Side-chain preferences of a minibinder against a Giardia trafficking protein

The surface covered by the binder comprised a largely hydrophobic helix, an exposed strand edge and the adjoining loops of a trafficking protein particle complex subunit from Giardia intestinalis. The 63-residue minibinder laid its first helix across this surface, paired a strand with the target's, and touched the end of the target helix with its second helix. All structures and effects on binding came from a model, and none was measured.

Target sequence: MPPLQFYVYRRSGALLYFRAFEHADDAPMDMLAGLLFALRRSSVALTPGEDARLEFFKTDTYTCHIYETASGYWFVFLTRPESKPLSDELQAIYRDIFVPTVVKNLEWIPATSFQNNEAFTHALDLVVKNMPD

Starting binder: MKEIRKIAKEAFRRMRAIDKYFNGGKPSSFKVSAFKFKNAPENAARILLKLLSEEAEIERKKQ

In silico complex, binder last:
């Protein structure tokens, strides 16, 4: 099942990148940021002293897959509820796409938007296109 | 525990808004069925699911 949408946030809630594969209009960017923030606060409160990281949650209508990087970014897929966990895919996008195309881009100011980065978008599109149905 | 419940209410509201978005603006029988955390005790996911299920029940009674 291909994903519906892809997001990159700073953990503070700032949106750095968005790509819709379906459902492009009125994407719930602010609601999702606030949700991830609330869920992270919940995990810290429930498991003090543990480095708990949300990997996914599933609802009747969608599944949200999250990879939080050590540097404080959230890499997120929204998918149909039947999707398999995509944590490995998100980690690979960070390692193999974001680092080479965004982090190593000397013109990029860290923790700011990279929405117009065409190399990142092209590589992301290829990964999503090649995901199993 | 009062603070966790407040945060769970906040999370539920946002999950429901995203549900509506994918449902063409119409509410559905909204259920959260699973959480997966890395490096967390299994009971943390259970507690969060319970709190979110309670919020879903409160919402249904308002309708």
């Amino acid at each position: 099942m291909p994903p519906l949408q892809f997001y990159v946030y700073r953990r503070s809630g700032a949106l750095l990148y968005f790509r819709a594969f379906e459902h492009a209009d009125d994407a719930p960017m602010d609601m999702l940021a606030g949700l991830l923030f609330a869920l992270r606060r919940s995990s810290v409160a429930l498991t003090p002293g543990e480095d708990a990281r949300l990997e996914f949650f599933k609802t009747d209508t969608y599944t949200c897959h999250i990879y939080e990087t050590a540097s404080g970014y959230w890499f997120v897929f929204l998918t149909r509820p039947e999707s398999k966990p995509l944590s490995d895919e998100l980690q690979a996008i960070y390692r193999d796409i974001f680092v080479p195309t965004v982090v190593k881009n000397l013109e990029w100011i860290p923790a700011t938007s990279f929405q117009n980065n065409e190399a990142f978008t092209h590589a992301l599109d290829l990964v999503v296109k090649n995901m199993p149905d | 525990m009062k603070e966790i419940r407040k945060i769970a209410k906040e999370a539920f509201r946002r999950m429901r808004a995203i549900d509506k978005y994918f449902n063409g603006g119409k509410p559905s029988s909204f259920k959260v069925s699973a959480f997966k955390f890395k490096n967390a005790p299994e009971n943390a996911a259970r507690i969060l699911l319970k709190l979110l299920s309670e919020e879903a029940e409160i919402e249904r009674k308002k309708q």

Each candidate carried one or more swaps in the binder and was compared with the reference, the best design up to that point.

1. V32T was predicted to be harmless. Valine in this binder loop only grazed target K58 and T59, and the similarly shaped threonine did likewise, its hydroxyl finding no partner on the target. The starting design remained the reference.

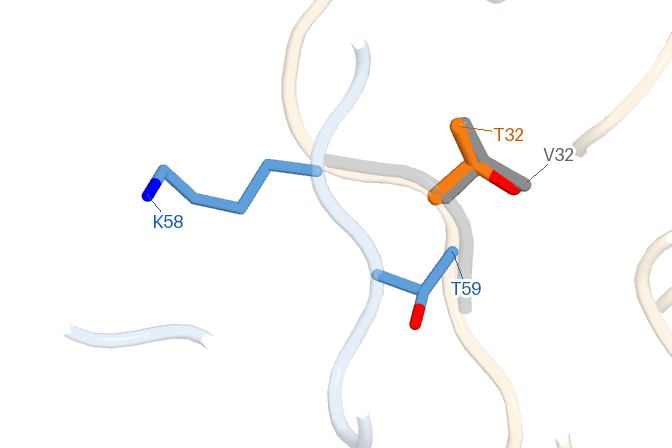
Close-up of V32T beside target K58 and T59, with the old side chain gray, the new one orange and target residues blue. Only one of the repeated predictions is pictured each time, with dashes for its possible hydrogen bonds; some don't hold up in repeat predictions, and the text doesn't count them.

2. With S33Q, predicted binding was essentially unchanged. Glutamine kept the strand's backbone pairing with target K58 but gave up serine's additional hydrogen bond to that backbone. It instead rested against target K58 and T59 and hydrogen-bonded to D60, apparently an even exchange. The swap was not retained.

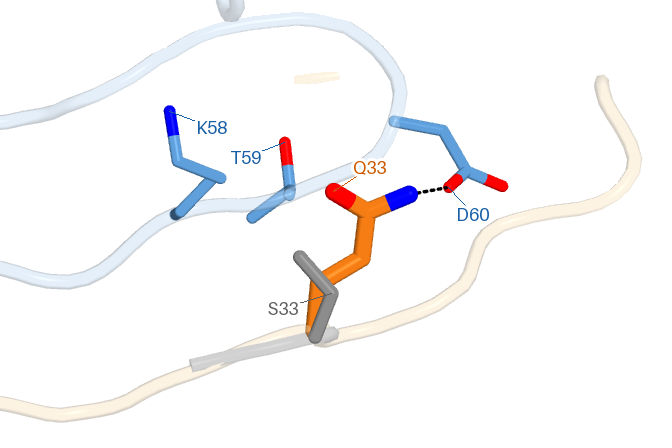
S33Q with target K58, T59 and D60.

3. I4W and R14S, both in the first helix, were together predicted to diminish binding and were dropped. Tryptophan reached the same target residues as isoleucine, A45 and L46. Serine still touched target M31 and L35 but no longer covered G34 as the long arginine had. Either the added bulk or the lost coverage could have been responsible.

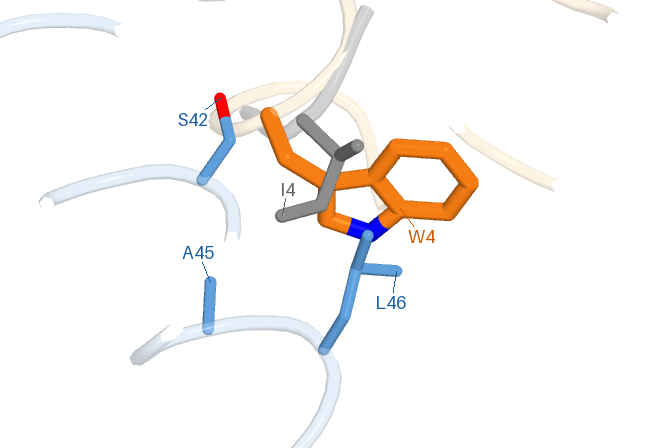
I4W with target S42, A45 and L46.

4. M15F left computed binding about level. Like methionine, the ring lay against the hydrophobic target residues L35, L39 and F57, and it also reached T59. However, the hydrogen bond from the binder backbone to target Y62 disappeared, as did the contact of binder F35 with target L54. Gains and losses may have cancelled, and methionine stayed.

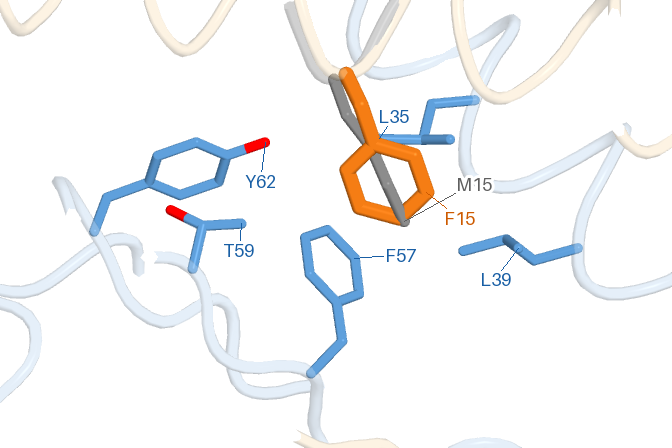
M15F among target L35, L39, F57, T59 and Y62.

5. The pairing of I4M with S33Y was predicted to be harmless, and was not adopted. Methionine kept contact with target L46 while trading A45 for S42. Tyrosine lost serine's extra hydrogen bond and lay over target T59 and D60, but the backbone pairing with K58 survived.

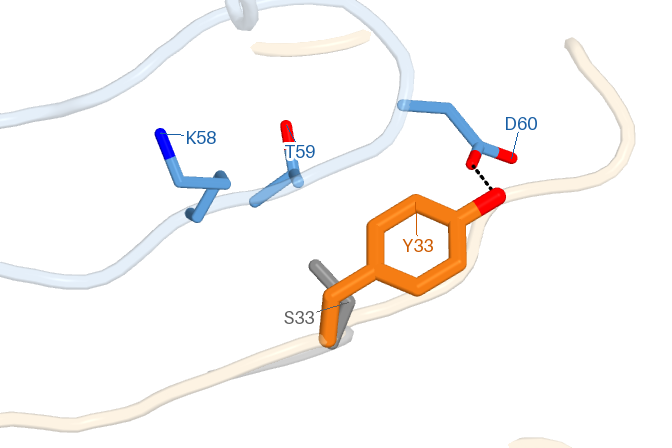
S33Y with target K58, T59 and D60.

6. S33E with N39G made no appreciable difference to predicted binding, so the reference stood. Glutamate lay along target K58, T59 and D60. Glycine removed the loop's hydrogen bond to the backbone of target D51, while binder S29 gained one to target D60. Position 33 seemed permissive, probably because every variant preserved its backbone pairing.

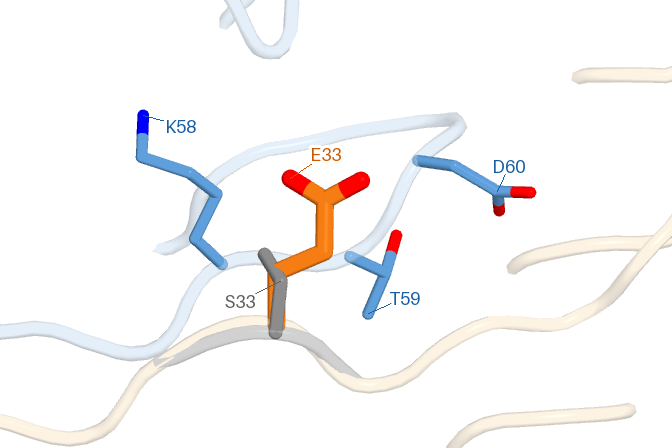
S33E with target K58, T59 and D60.

7. Computed binding went down with Y21A and N39D, and both were discarded. Binder Y21 had covered target H23 and D26 to P28, hydrogen-bonding to Q5 and the backbones of H23 and D25; alanine merely brushed D26. Aspartate lost the bond to target D51 and brought a negative charge near E50. Removing the tyrosine was the likelier cause, though the swaps were not separated.

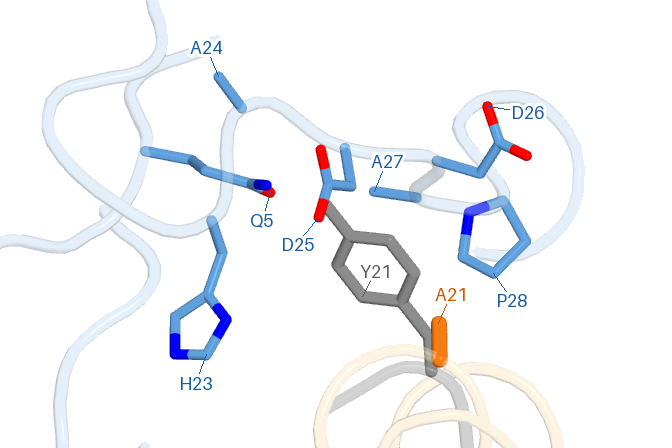
Y21A with target Q5 and the loop from H23 to P28.

8. K31T and A40M, both in binder loops, were predicted to boost binding. Threonine kept lysine's backbone pairing with target D60 and added further hydrogen bonding to it. Where alanine had hardly reached the target, methionine settled against S43, T47 and A52, plausibly filling unused space. Neither swap could be credited alone, and both entered the new reference.

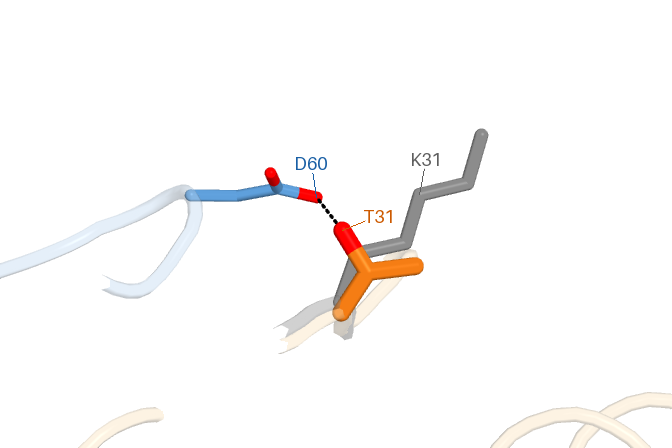
K31T beside target D60.

9. Predicted binding was weaker with Y21F and K36F, which were not kept. Phenylalanine 21 still covered target D26 to P28 but, lacking a hydroxyl, lost tyrosine's hydrogen bonds. Phenylalanine 36 preserved the strand's contacts with target E55 and F56, yet removed a positive charge beside the glutamate. Either loss of polar character could explain the decline.

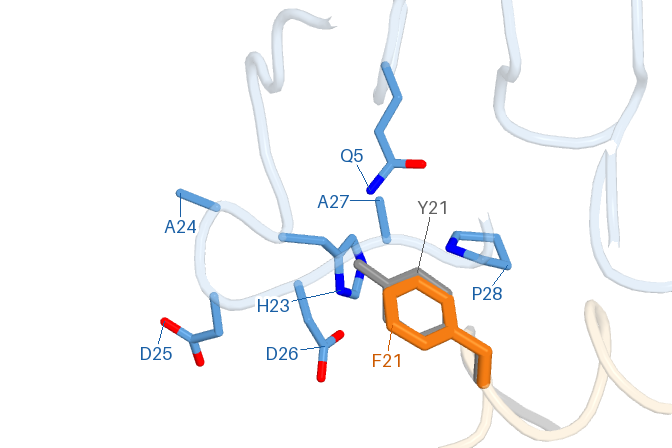
Y21F with target Q5 and residues H23 to P28.

10. A17D combined with F22L was predicted to be harmful, and the reference was unchanged. Aspartate still touched target M31, placing a charge against a nonpolar side chain that alanine had matched. Leucine retained target H23, Y62 and L78 but fell short of L4 and Q5, which the ring had reached. This candidate alone could not apportion the effect.

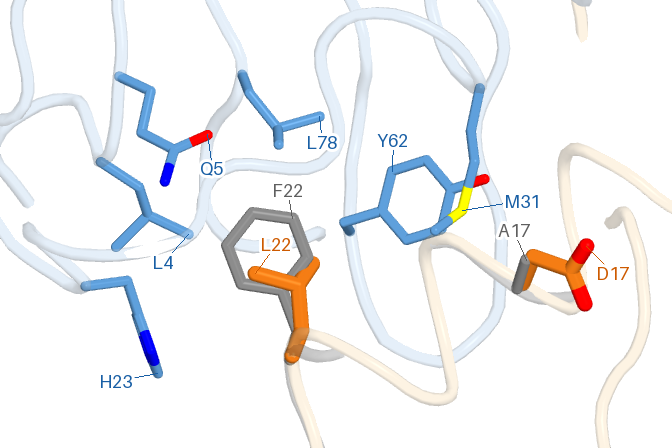
F22L and A17D with target L4, Q5, H23, M31, Y62 and L78.

11. F35I, in the binder strand, made computed binding go up and was carried forward. Isoleucine touched the same target residues as phenylalanine, L39, L54 and F57, and binder R14 gained a hydrogen bond to the backbone of target M31. The local contacts did not explain the gain; a smaller, beta-branched side chain may have better suited the strand and this hydrophobic patch.

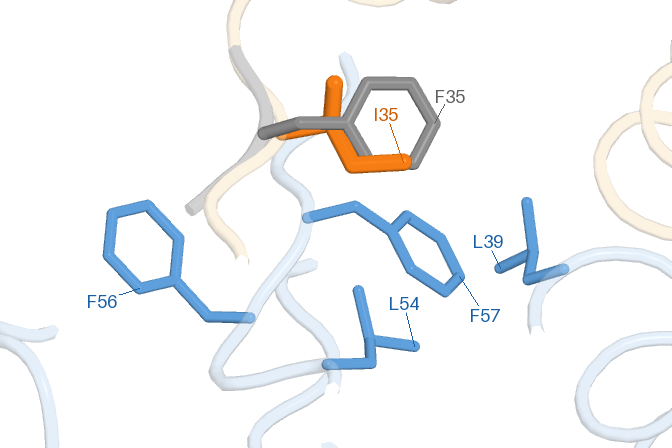
F35I with target L39, L54, F56 and F57.

12. With M15W and S29K, predicted binding was much weaker, and both were rejected. Tryptophan gained contact with target T59 and Y62, but it and binder A11 both lost target L39. Binder R14 also lost its hydrogen bonds to the target backbone. Lysine, like serine, scarcely touched target D60. The pattern suggested that the large indole displaced the first helix, although it was not tested alone.

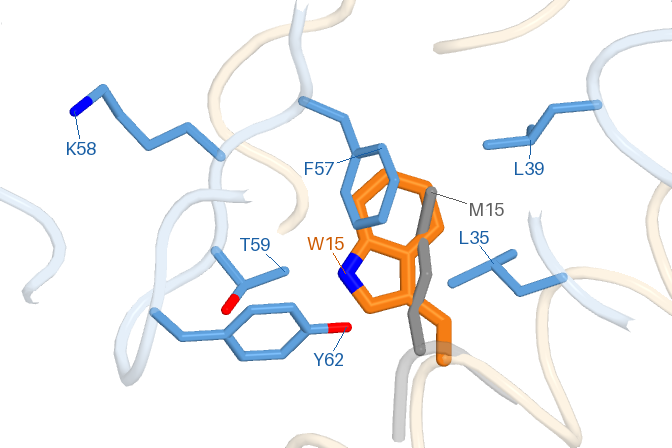
M15W among target L35, L39, F57, T59 and Y62.

13. F22L by itself was predicted to be harmless, though it was not retained. Leucine held on to target H23 and Y62 while giving up L4, Q5 and L78. This tolerance pointed to A17D as the likelier liability in candidate 10, with the caveat that the reference had since changed.

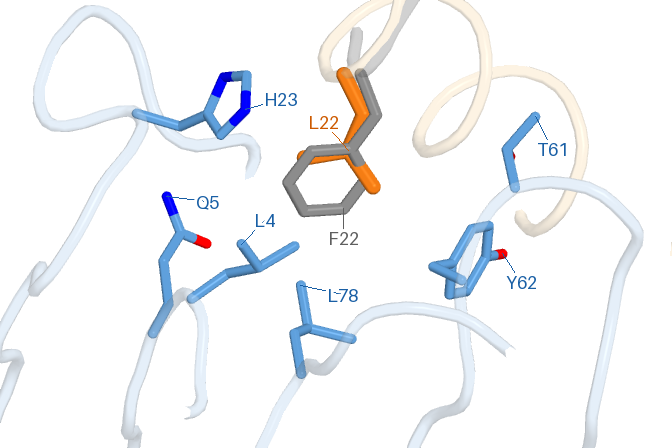
F22L with target L4, Q5, H23, T61, Y62 and L78.

14. F30E and K36I were jointly predicted to diminish binding and were set aside. The loop lost its aromatic contact with target T59, and the glutamate lay against D60, another acid, although its backbone hydrogen-bonded there. Isoleucine kept the strand pairing but lost side-chain contact with target E55. As in candidate 9, replacing binder K36 accompanied a decline, but again not in isolation.

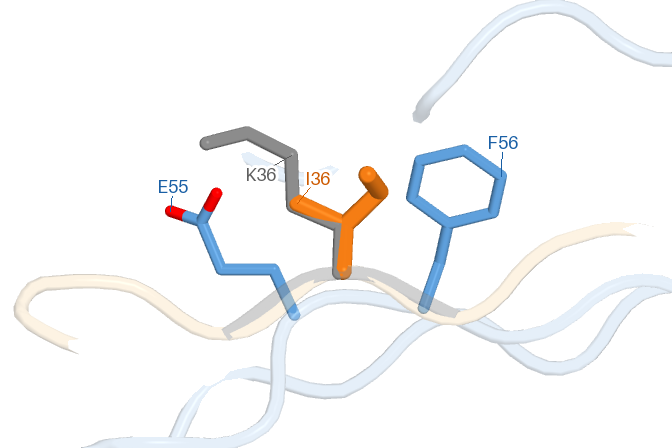
K36I with target E55 and F56.

15. Computed binding went down for I7V with F22M, leaving the reference in place. Valine, in the first helix, kept isoleucine's contacts with target A38, R41 and S42. Methionine reached target L4 and Y62 but lost Q5, H23 and L78. Since leucine had also shed contacts at position 22 without penalty, the cause remained uncertain.

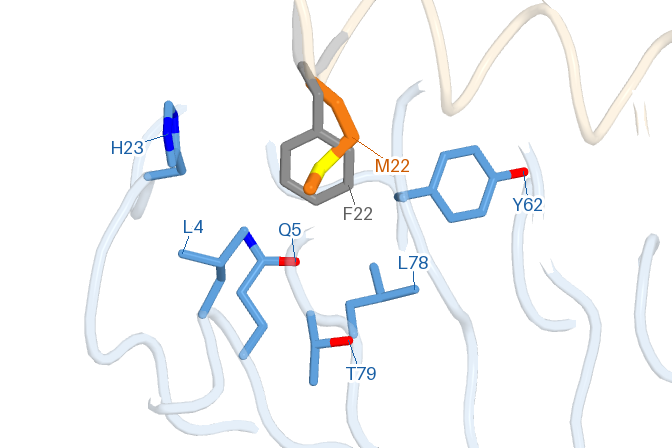
F22M with target L4, Q5, H23, Y62 and L78.

16. I7L together with A44K was predicted to be helpful, and this candidate became the reference. Leucine kept only target R41, losing A38 and S42. In the second helix, where alanine had made only glancing contact, lysine lay against target T47 and hydrogen-bonded to the backbone of L46, on which binder M40 and L48 also closed. These additions may have outweighed the hydrogen bonds lost from binder R14 and T31, but neither swap was isolated.

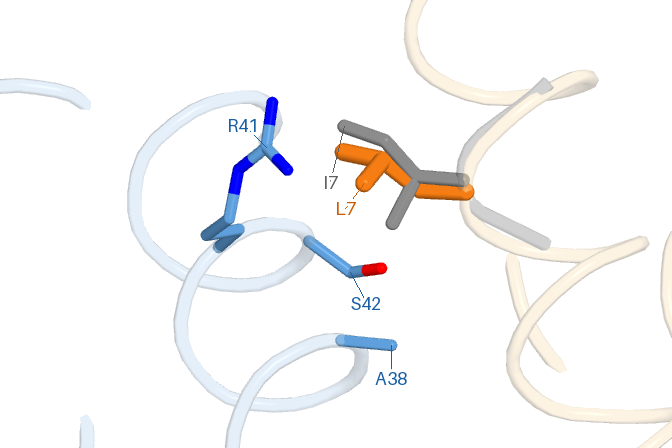
I7L with target A38, R41 and S42.

17. For S28L with K38Y, predicted binding was about the same, and neither was kept. Serine had only skimmed target T61, and leucine made no lasting contact. Tyrosine preserved lysine's backbone pairing with target R53 and its contact with E55, adding packing against R53 to no evident benefit.

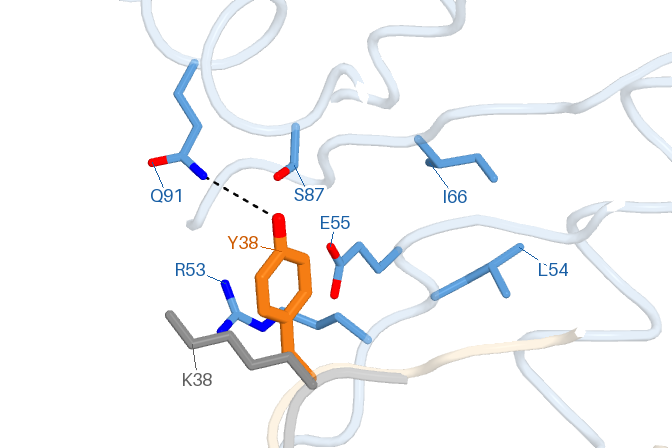
K38Y with nearby target residues, including R53, L54 and E55.

The best design overall was candidate 16, carrying I7L, K31T, F35I, A40M and A44K. Its predicted binding was much stronger than that of the starting design, and its interface was modelled with confidence.

Final binder: MKEIRKLAKEAFRRMRAIDKYFNGGKPSSFTVSAIKFKNMPENKARILLKLLSEEAEIERKKQ

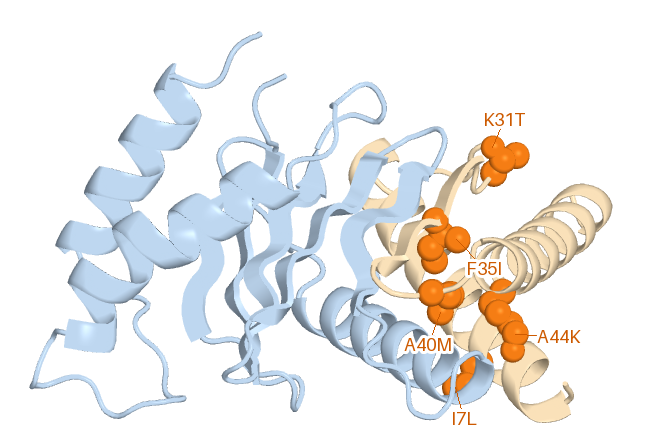
The final complex, with the target pale blue, the binder pale orange and side chains that differ from the start as orange spheres.

The predictions favored a binder that covered the hydrophobic patch around target L35, L39, L54 and F57 with moderately sized nonpolar side chains, namely M15 and I35. Around these, binder R14, A17 and I18 covered target M31, and Y21 supplied both a ring and a hydroxyl for Q5 and the H23 to P28 loop. Binder F22 lay against target Y62 and its neighbors, though leucine sufficed. The binder's strand and preceding loop paired with the target backbone between R53 and D60, with K36 forming a salt bridge to E55 in the final model. Threonine at 31 and long side chains at 40 and 44, the latter pair reaching target L46 and T47, belonged to improving pairs, as did leucine at 7. Binder positions 32 and 33 tolerated the swaps tried.

The changes to avoid were inferred from paired swaps and so were less certain. The predictions argued against tryptophan at binder position 15 above all, and also against removing the Y21 hydroxyl, shortening R14, replacing K36 with a hydrophobic residue, or placing acids against target M31 or D60 from positions 17 and 30.